Design review of a minibinder against an Archaeoglobales SHSP domain

The binder covers a surface made mostly of beta strands on an SHSP domain-containing protein from Archaeoglobales. It is a 90-residue helical minibinder and meets the target mainly through helices 4 and 5.

Target sequence: MATVVCPDVFVSHDEKDENLLIDVFLPGAEKETIRLSFTKSGFCVEARDENRDITYFGCFTLAHEVFPDKAKAKFENGVLRITVPFKKEETFEIKVE

Starting binder: PDFAARLEGAETPDEVAAVIKDIARAAGSDDEFDELARQTAQELGREAERIKNLAQEYYLEEAKDNEKIRRYLAPFMIHARGVINAIEAQ

Co-folded model of the target and the binder:
């Protein structure tokens, strides 16, 4: 079995706090081998670097519930860049008596 | 059904995949599957890591593609990762 490595992941928000911005570092991975599976609570990623015989695989949870059917991903320079809108928490004002 | 007990007894990737398939059959929708998978992963507790690793092995190494089971394995592994992270944060 080839070496399996869990990729590094970084999560941030866009300027308007409407989307999660997720960077998955997959150095040497071939774009066509990338498989990304999203749910409302997280994602799994698989990718291959055939030159080094490395399989990247990891599943990750997100602090926010997201809309997985609206996730978009682009692979550039060894980084899978994901944008996914997330569900904002509701707040309720409580009357003090 | 006690899916967590069946998973705790599983020793091979095939046995884990079979239980996940049965969870999918018991679910009436993707939302119900996600909730059953979440509950099952939480009930596994410390066993979640071992079972996730068997699920991962099936996901990566079984060349006979069962695309339906692969779609169910990913949500299960995500929930299991959440359980593992919660235990490790303690």
């Amino acid at each position: 079995m080839a070496t399996v490595v869990c990729p590094d992941v970084f999560v941030s928000h866009d300027e308007k706090d409407e989307n999660l911005l997720i960077d998955v570092f997959l150095p040497g991975a071939e774009k066509e081998t990338i498989r990304l599976s999203f749910t409302k609570s997280g994602f799994c990623v698989e990718a291959r670097d055939e030159n080094r015989d490395i399989t990247y695989f990891g599943c990750f949870t997100l602090a926010h519930e997201v809309f997985p059917d609206k996730a978009k991903a682009k692979f550039e320079n060894g980084v899978l860049r994901i944008t996914v809108p997330f569900k904002k928490e509701e707040t309720f004002e409580i009357k003090v008596e | 059904p006690d899916f967590a007990a069946r998973l705790e007894g599983a020793e091979t990737p095939d046995e884990v995949a079979a239980v996940i398939k049965d969870i999918a059959r018991a679910a009436g929708s993707d939302d119900e599957f996600d909730e059953l998978a979440r509950q099952t992963a939480q009930e596994l507790g410390r066993e979640a890591e071992r079972i996730k690793n068997l699920a991962q092995e099936y996901y990566l190494e079984e060349a006979k593609d069962n695309e339906k089971i692969r779609r169910y394995l990913a949500p299960f592994m995500i929930h299991a990762r959440g359980v593992i992270n919660a235990i490790e944060a303690q």

At the outset, helix 4 lies against target F57, while helix 5 runs from target R35 and E46 across to T39, C44 and C59. Each round alters the incumbent, the best design so far. All structures and effects come from computation, and none has been measured by experiment.

Round 1 makes E61L and P75M, after which predicted binding deteriorates sharply. Binder E61 only grazes target M1 in the incumbent, while P75 rests on target T39. The variant has no reliable pose, so the cost of losing a charge cannot be separated from that of replacing a compact ring with a long side chain.

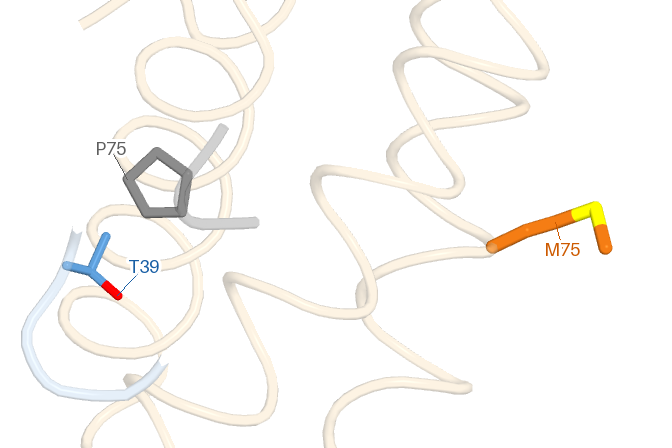
P75M near target T39, with the variant laid onto the earlier pose; the old side chain is gray, the new one orange and target residues blue. Throughout, dashed lines are the polar contacts of just the one model drawn; a bond that most other predictions lack is treated as absent in the text.

Given L60F in round 2, the model would expect greatly diminished binding. Binder L60 packs against target E46 and F57, and with phenylalanine there the complex cannot be placed with confidence. Both side chains are hydrophobic, so shape is the likely problem: a rigid ring may not fit where leucine does.

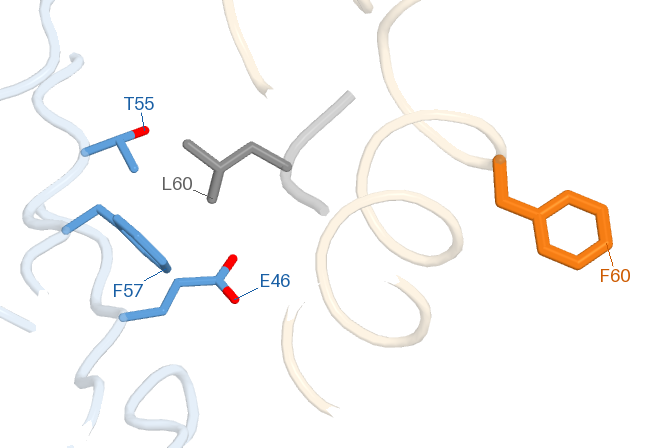
L60F overlaid on the earlier pose, with target E46, T55 and F57.

Round 3 pairs R70D with I78Y, which would seem to leave predicted affinity far lower. Binder R70 lies against target R35, despite their like charges, and forms a salt bridge with E46. Binder I78 nestles among target T39, G42, F43, C44 and C59. No dependable pose remains. Aspartate could repel E46 and tyrosine could crowd the strands, and either might suffice.

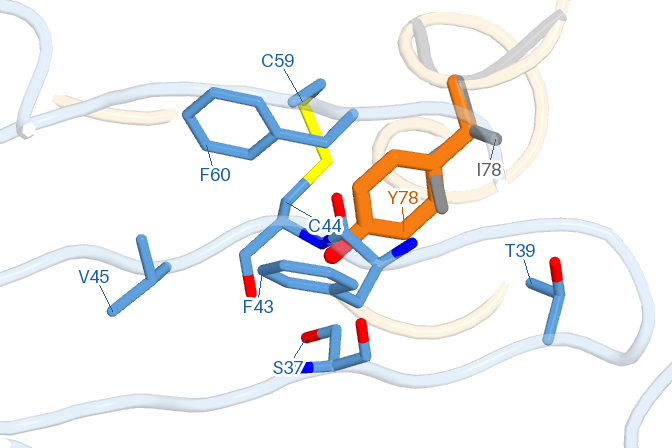
I78Y overlaid on the earlier pose, with target S37, T39, F43, C44, V45, C59 and F60.

In round 4, modelled binding after R70E and R81K falls steeply. The binder adopts a different pose, in which E70 has left target R35 and E46 and merely brushes T61. Binder K81, whose predecessor lay on target C59, now meets V4, T55 and F57 and takes over the salt bridge to E46. That pairing evidently does not compensate for the original arrangement.

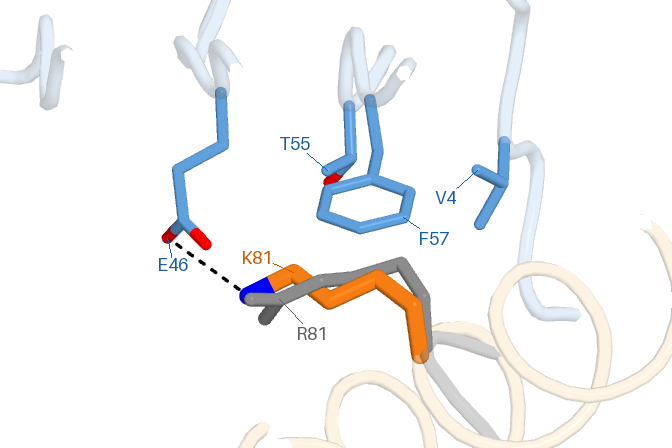
R81K with the old binder laid onto the new pose, showing target V4, E46, T55 and F57.

With D31W and Y59H in round 5, the model expects much weaker binding. Binder D31, on helix 3, has no steady contact to lose, whereas Y59 packs against target F57. A smaller, more polar histidine may cover that phenylalanine poorly, but the variant has no trustworthy pose and the tryptophan could also be responsible.

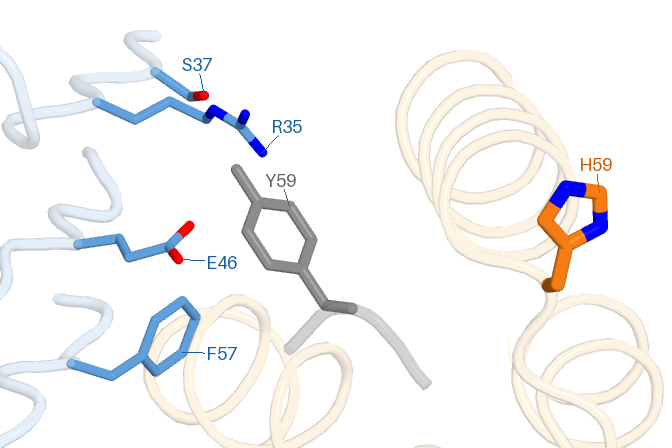
Y59H overlaid on the earlier pose, with target R35, S37, E46 and F57.

Round 6 introduces L60W and E61W, leaving predicted affinity far lower. The leucine on target E46 and F57 and the glutamate skimming M1 both become bulky rings, and the model finds no convincing placement. This agrees with L60F in suggesting limited room at binder position 60, although the second tryptophan may contribute.

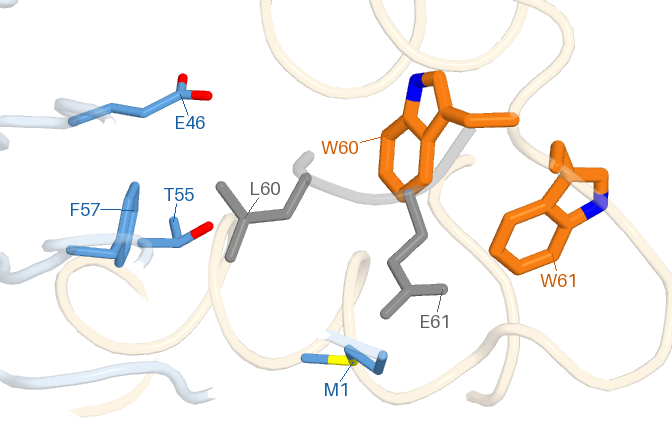
L60W and E61W overlaid on the earlier pose, with target M1, E46, T55 and F57.

Round 7 combines Y59N, E61Y, P75S and G82L, and computed binding deteriorates severely. The variant gives up the ring on target F57 and the proline on T39, and adds bulk where binder E61 and G82 lightly touch target M1 and T61. Without a reliable pose, the loss cannot be assigned to any one substitution.

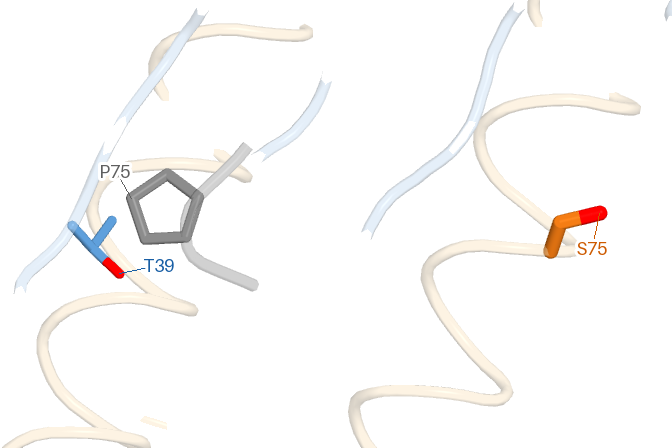
P75S overlaid on the earlier pose, with target T39.

Given D31E and I78F in round 8, the model would expect a large drop in binding. The first is a conservative change at a residue with no steady contact. The second puts a ring where isoleucine fits against target T39, G42 to C44, and C59. The pose is again uncertain, and crowding at binder position 78 is the likelier explanation, as it could be for tyrosine.

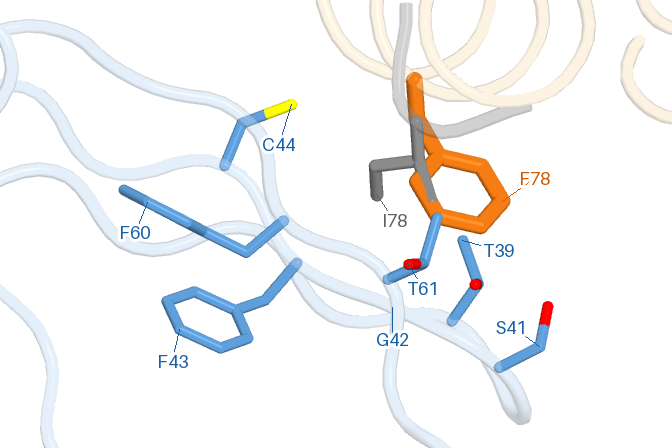
I78F with target T39, S41, G42, F43, C44, F60 and T61.

Round 9 makes Q56R alone, and it would seem to leave predicted affinity higher. Arginine packs on target F57 as glutamine did. The new contacts appear elsewhere: binder K64, in the loop between helices 4 and 5, gains a backbone hydrogen bond with target R35, and binder E67 forms a salt bridge with the same residue. The benefit may therefore be indirect, through a small change in seating. This variant becomes the incumbent.

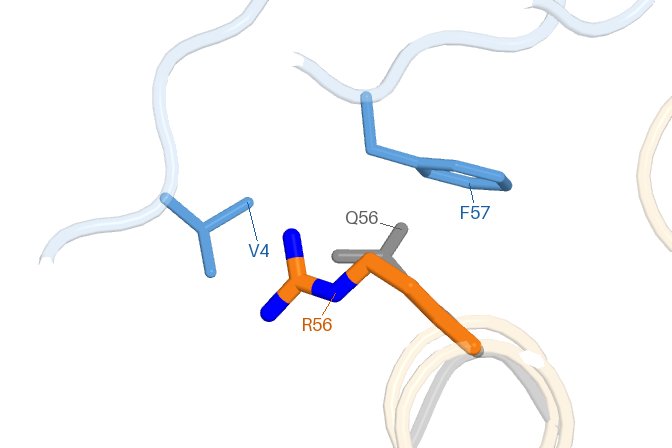
Q56R with target V4 and F57.

Predicted binding after E88R, in round 10, deteriorates. Neither side chain at this position near the end of helix 5 holds a steady contact with the target. The contacts do not explain the result, and the incumbent keeps E88.

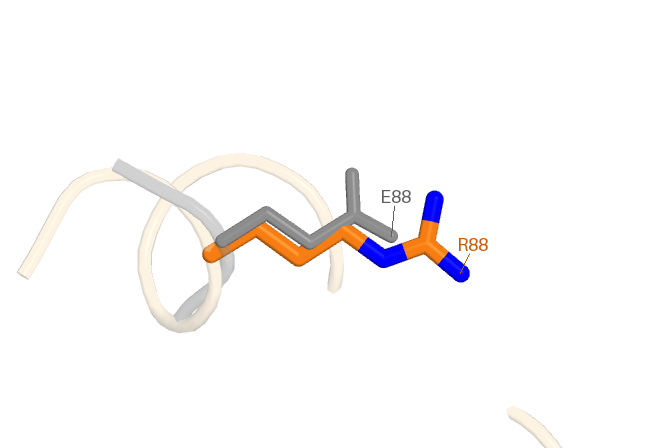
E88R, with no target residue close enough to be drawn.

Given R70Q in round 11, the model would expect greatly diminished binding. Glutamine removes the like-charge pairing with target R35 and hydrogen bonds to it instead, which looks attractive in isolation. However, the salt bridge to target E46 goes, as do the links from binder K64 and E67 to R35. This single substitution suggests that the reach and charge of R70 support the whole polar cluster.

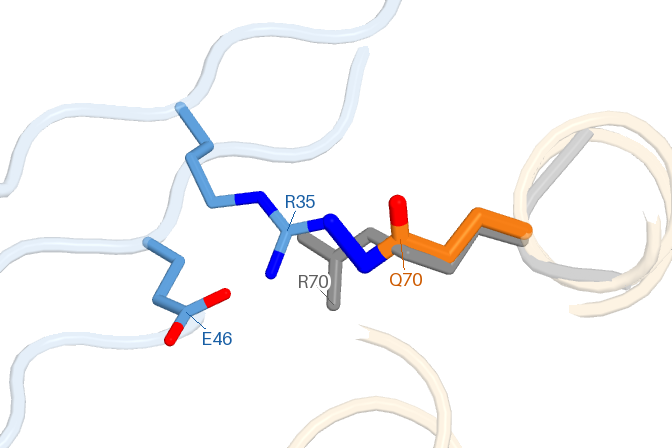
R70Q with target R35 and E46.

Round 12 brings K64E, R70Q, A74Y and P75S together, and predicted affinity ends up far lower, with no credible pose. The substitutions affect the binder's contacts with target R35, E46 and T39, and put a large ring where A74 just reaches S37 and C44. Since R70Q is damaging alone, little can be inferred about the others.

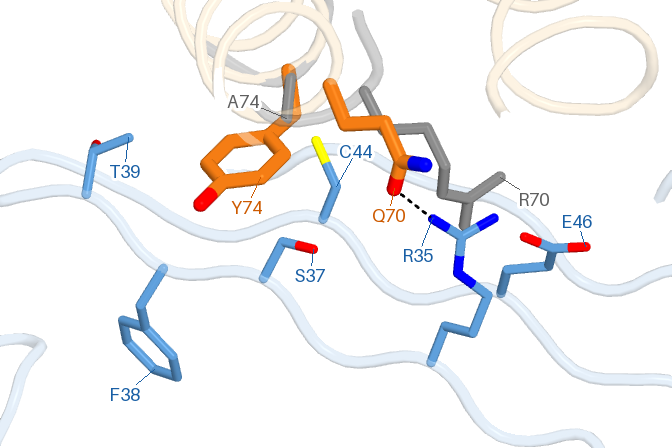
A74Y and R70Q with target R35, S37, F38, T39, C44 and E46.

In round 13, modelled binding after M77I drops sharply. Binder M77 lies across target C44, F57 and C59 in the incumbent, and the isoleucine variant cannot be placed reliably. Methionine is long and flexible, so it can probably follow this surface in a way that a shorter side chain, branched next to the backbone, cannot.

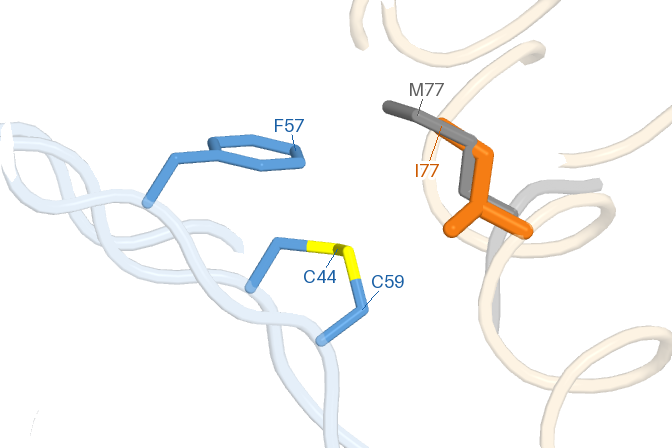
M77I with target C44, F57 and C59.

With E61Q and R70T in round 14, the model expects much weaker binding. Binder Q61 loses the faint contact with target M1. T70 only grazes target R35 and S37 and no longer pairs with E46, and the salt bridge from binder E67 to R35 also disappears. The resemblance to R70Q points to the missing arginine as the probable cause.

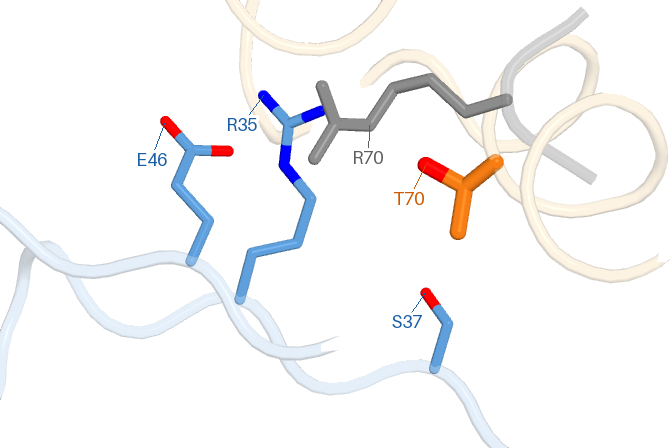
R70T with target R35, S37 and E46.

Round 15 makes A74V and P75V, which would seem to leave predicted affinity higher. Binder V74 packs against target S37 and C44, which alanine hardly reached, while V75 touches T39 more lightly than proline did. Elsewhere, binder R56 gains target V4 and binder N85 hydrogen bonds to T61, though the K64 bond to R35 is lost. Valine may fill a small gap at 74, and removing proline may relax the helix, but the effects are not separated. Both substitutions enter the incumbent.

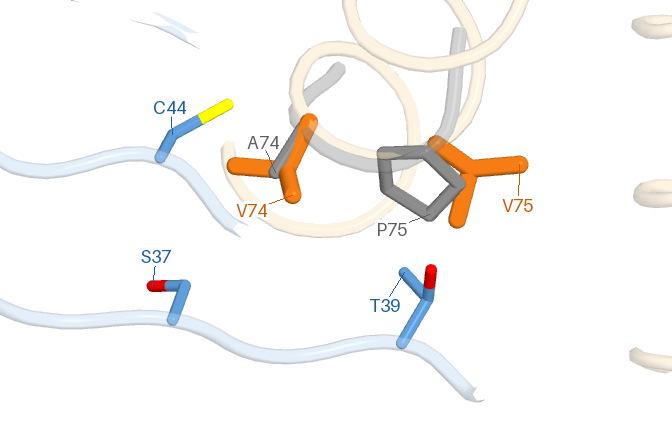
A74V and P75V with target S37, T39 and C44.

Computed binding after K52F, Y59F, I78V and R81Q, in round 16, improves. Binder F52 packs on target F57 and C59, where lysine had no steady contact, and F59 keeps a ring against F57. V78 retains target G42 and F43 but lets go of T39 and C44, and Q81 lies on C59, whereas the incumbent's R81 had shifted to T61. The K64 bond to target R35 returns as the N85 bond to T61 goes. Better hydrophobic cover of F57 and C59 is a plausible reason, though no substitution is tested alone. All four are carried forward.

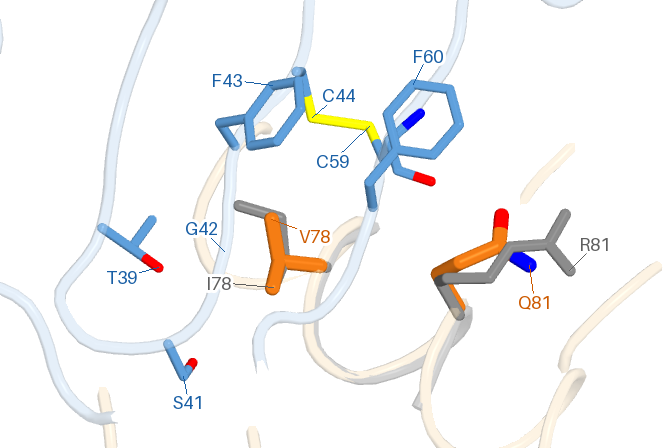
I78V and R81Q with target T39, S41, G42, F43, C44, C59 and F60.

Given F52N and R56V in round 17, the model would expect essentially unaltered binding. Binder N52 gives up target F57 and C59, and V56 keeps F57 but loses V4. Binder M77 gains target C44, while L60 loses T55 and Q81 loses C59. The contacts do not explain why these losses cost so little, but the result argues against F52 being essential. The incumbent stays.

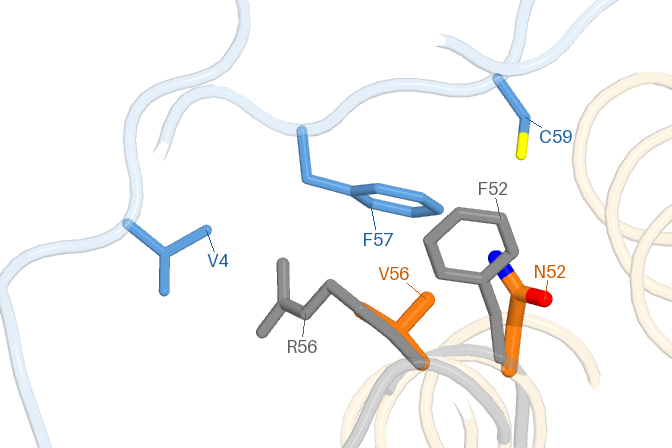
R56V and F52N with target V4, F57 and C59.

Round 18 restores two starting residues through R56Q and F59Y, leaving predicted affinity about where it was. Both still pack on target F57. The contact with target V4 passes from binder position 56 to L60, and F52 slips off F57. Whatever arginine offered in round 9 appears dispensable in this setting. The incumbent is retained.

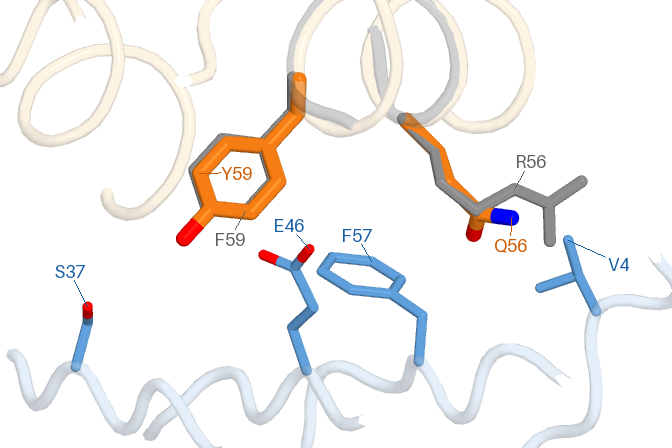
R56Q and F59Y with target V4, S37, E46 and F57.

In round 19, predicted binding after K64W and V74E deteriorates sharply. Binder K64 has a backbone hydrogen bond with target R35, and V74 sits on S37 and C44; the variant has no dependable pose. Burying a carboxylate in place of valine could be costly, and tryptophan could disturb the loop, but neither is isolated.

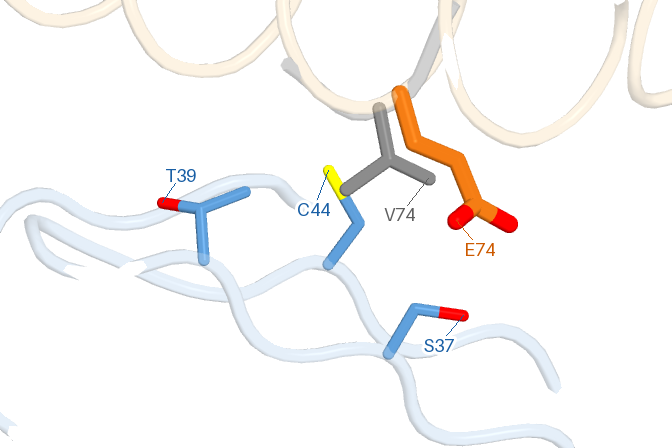
V74E overlaid on the earlier pose, with target S37, T39 and C44.

The best design is the one from round 16, carrying K52F, Q56R, Y59F, A74V, P75V, I78V and R81Q. It is predicted to bind far better than the start, and its modelled interface is confident. In that model, binder V75 packs on target T39, and binder D31 forms a salt bridge with target K40.

Final binder: PDFAARLEGAETPDEVAAVIKDIARAAGSDDEFDELARQTAQELGREAERIFNLAREYFLEEAKDNEKIRRYLVVFMVHAQGVINAIEAQ

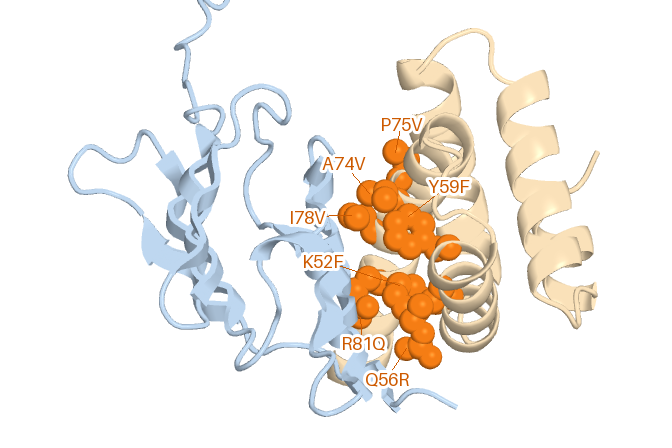
The whole final complex, with the target pale blue, the binder pale orange and side chains that differ from the start as orange spheres.

The predictions favor a binder that covers target F57, C59 and C44 with closely fitted hydrophobic side chains. Binder L60 and M77 appear central, since a ring at 60 or an isoleucine at 77 is enough to lose the pose. Phenylalanine and tyrosine both serve at binder position 59. Positions 52 and 56 are more permissive, with phenylalanine or asparagine tolerated at the former and arginine, glutamine or valine at the latter.

Along target S37, T39 and G42 to C44, the predictions favor compact side chains, with valine at binder positions 74, 75 and 78 and glutamine at 81 lying on C59. Rings at 74 or 78 and glutamate at 74 appear only in strongly disfavored variants, though always alongside other substitutions. At the polar edge, the predictions favor keeping binder R70 paired with target E46, with binder E67 and the K64 backbone link engaging R35. Every variant that replaces R70 is predicted to bind far worse, so its closeness to target R35 is a poor reason to remove it.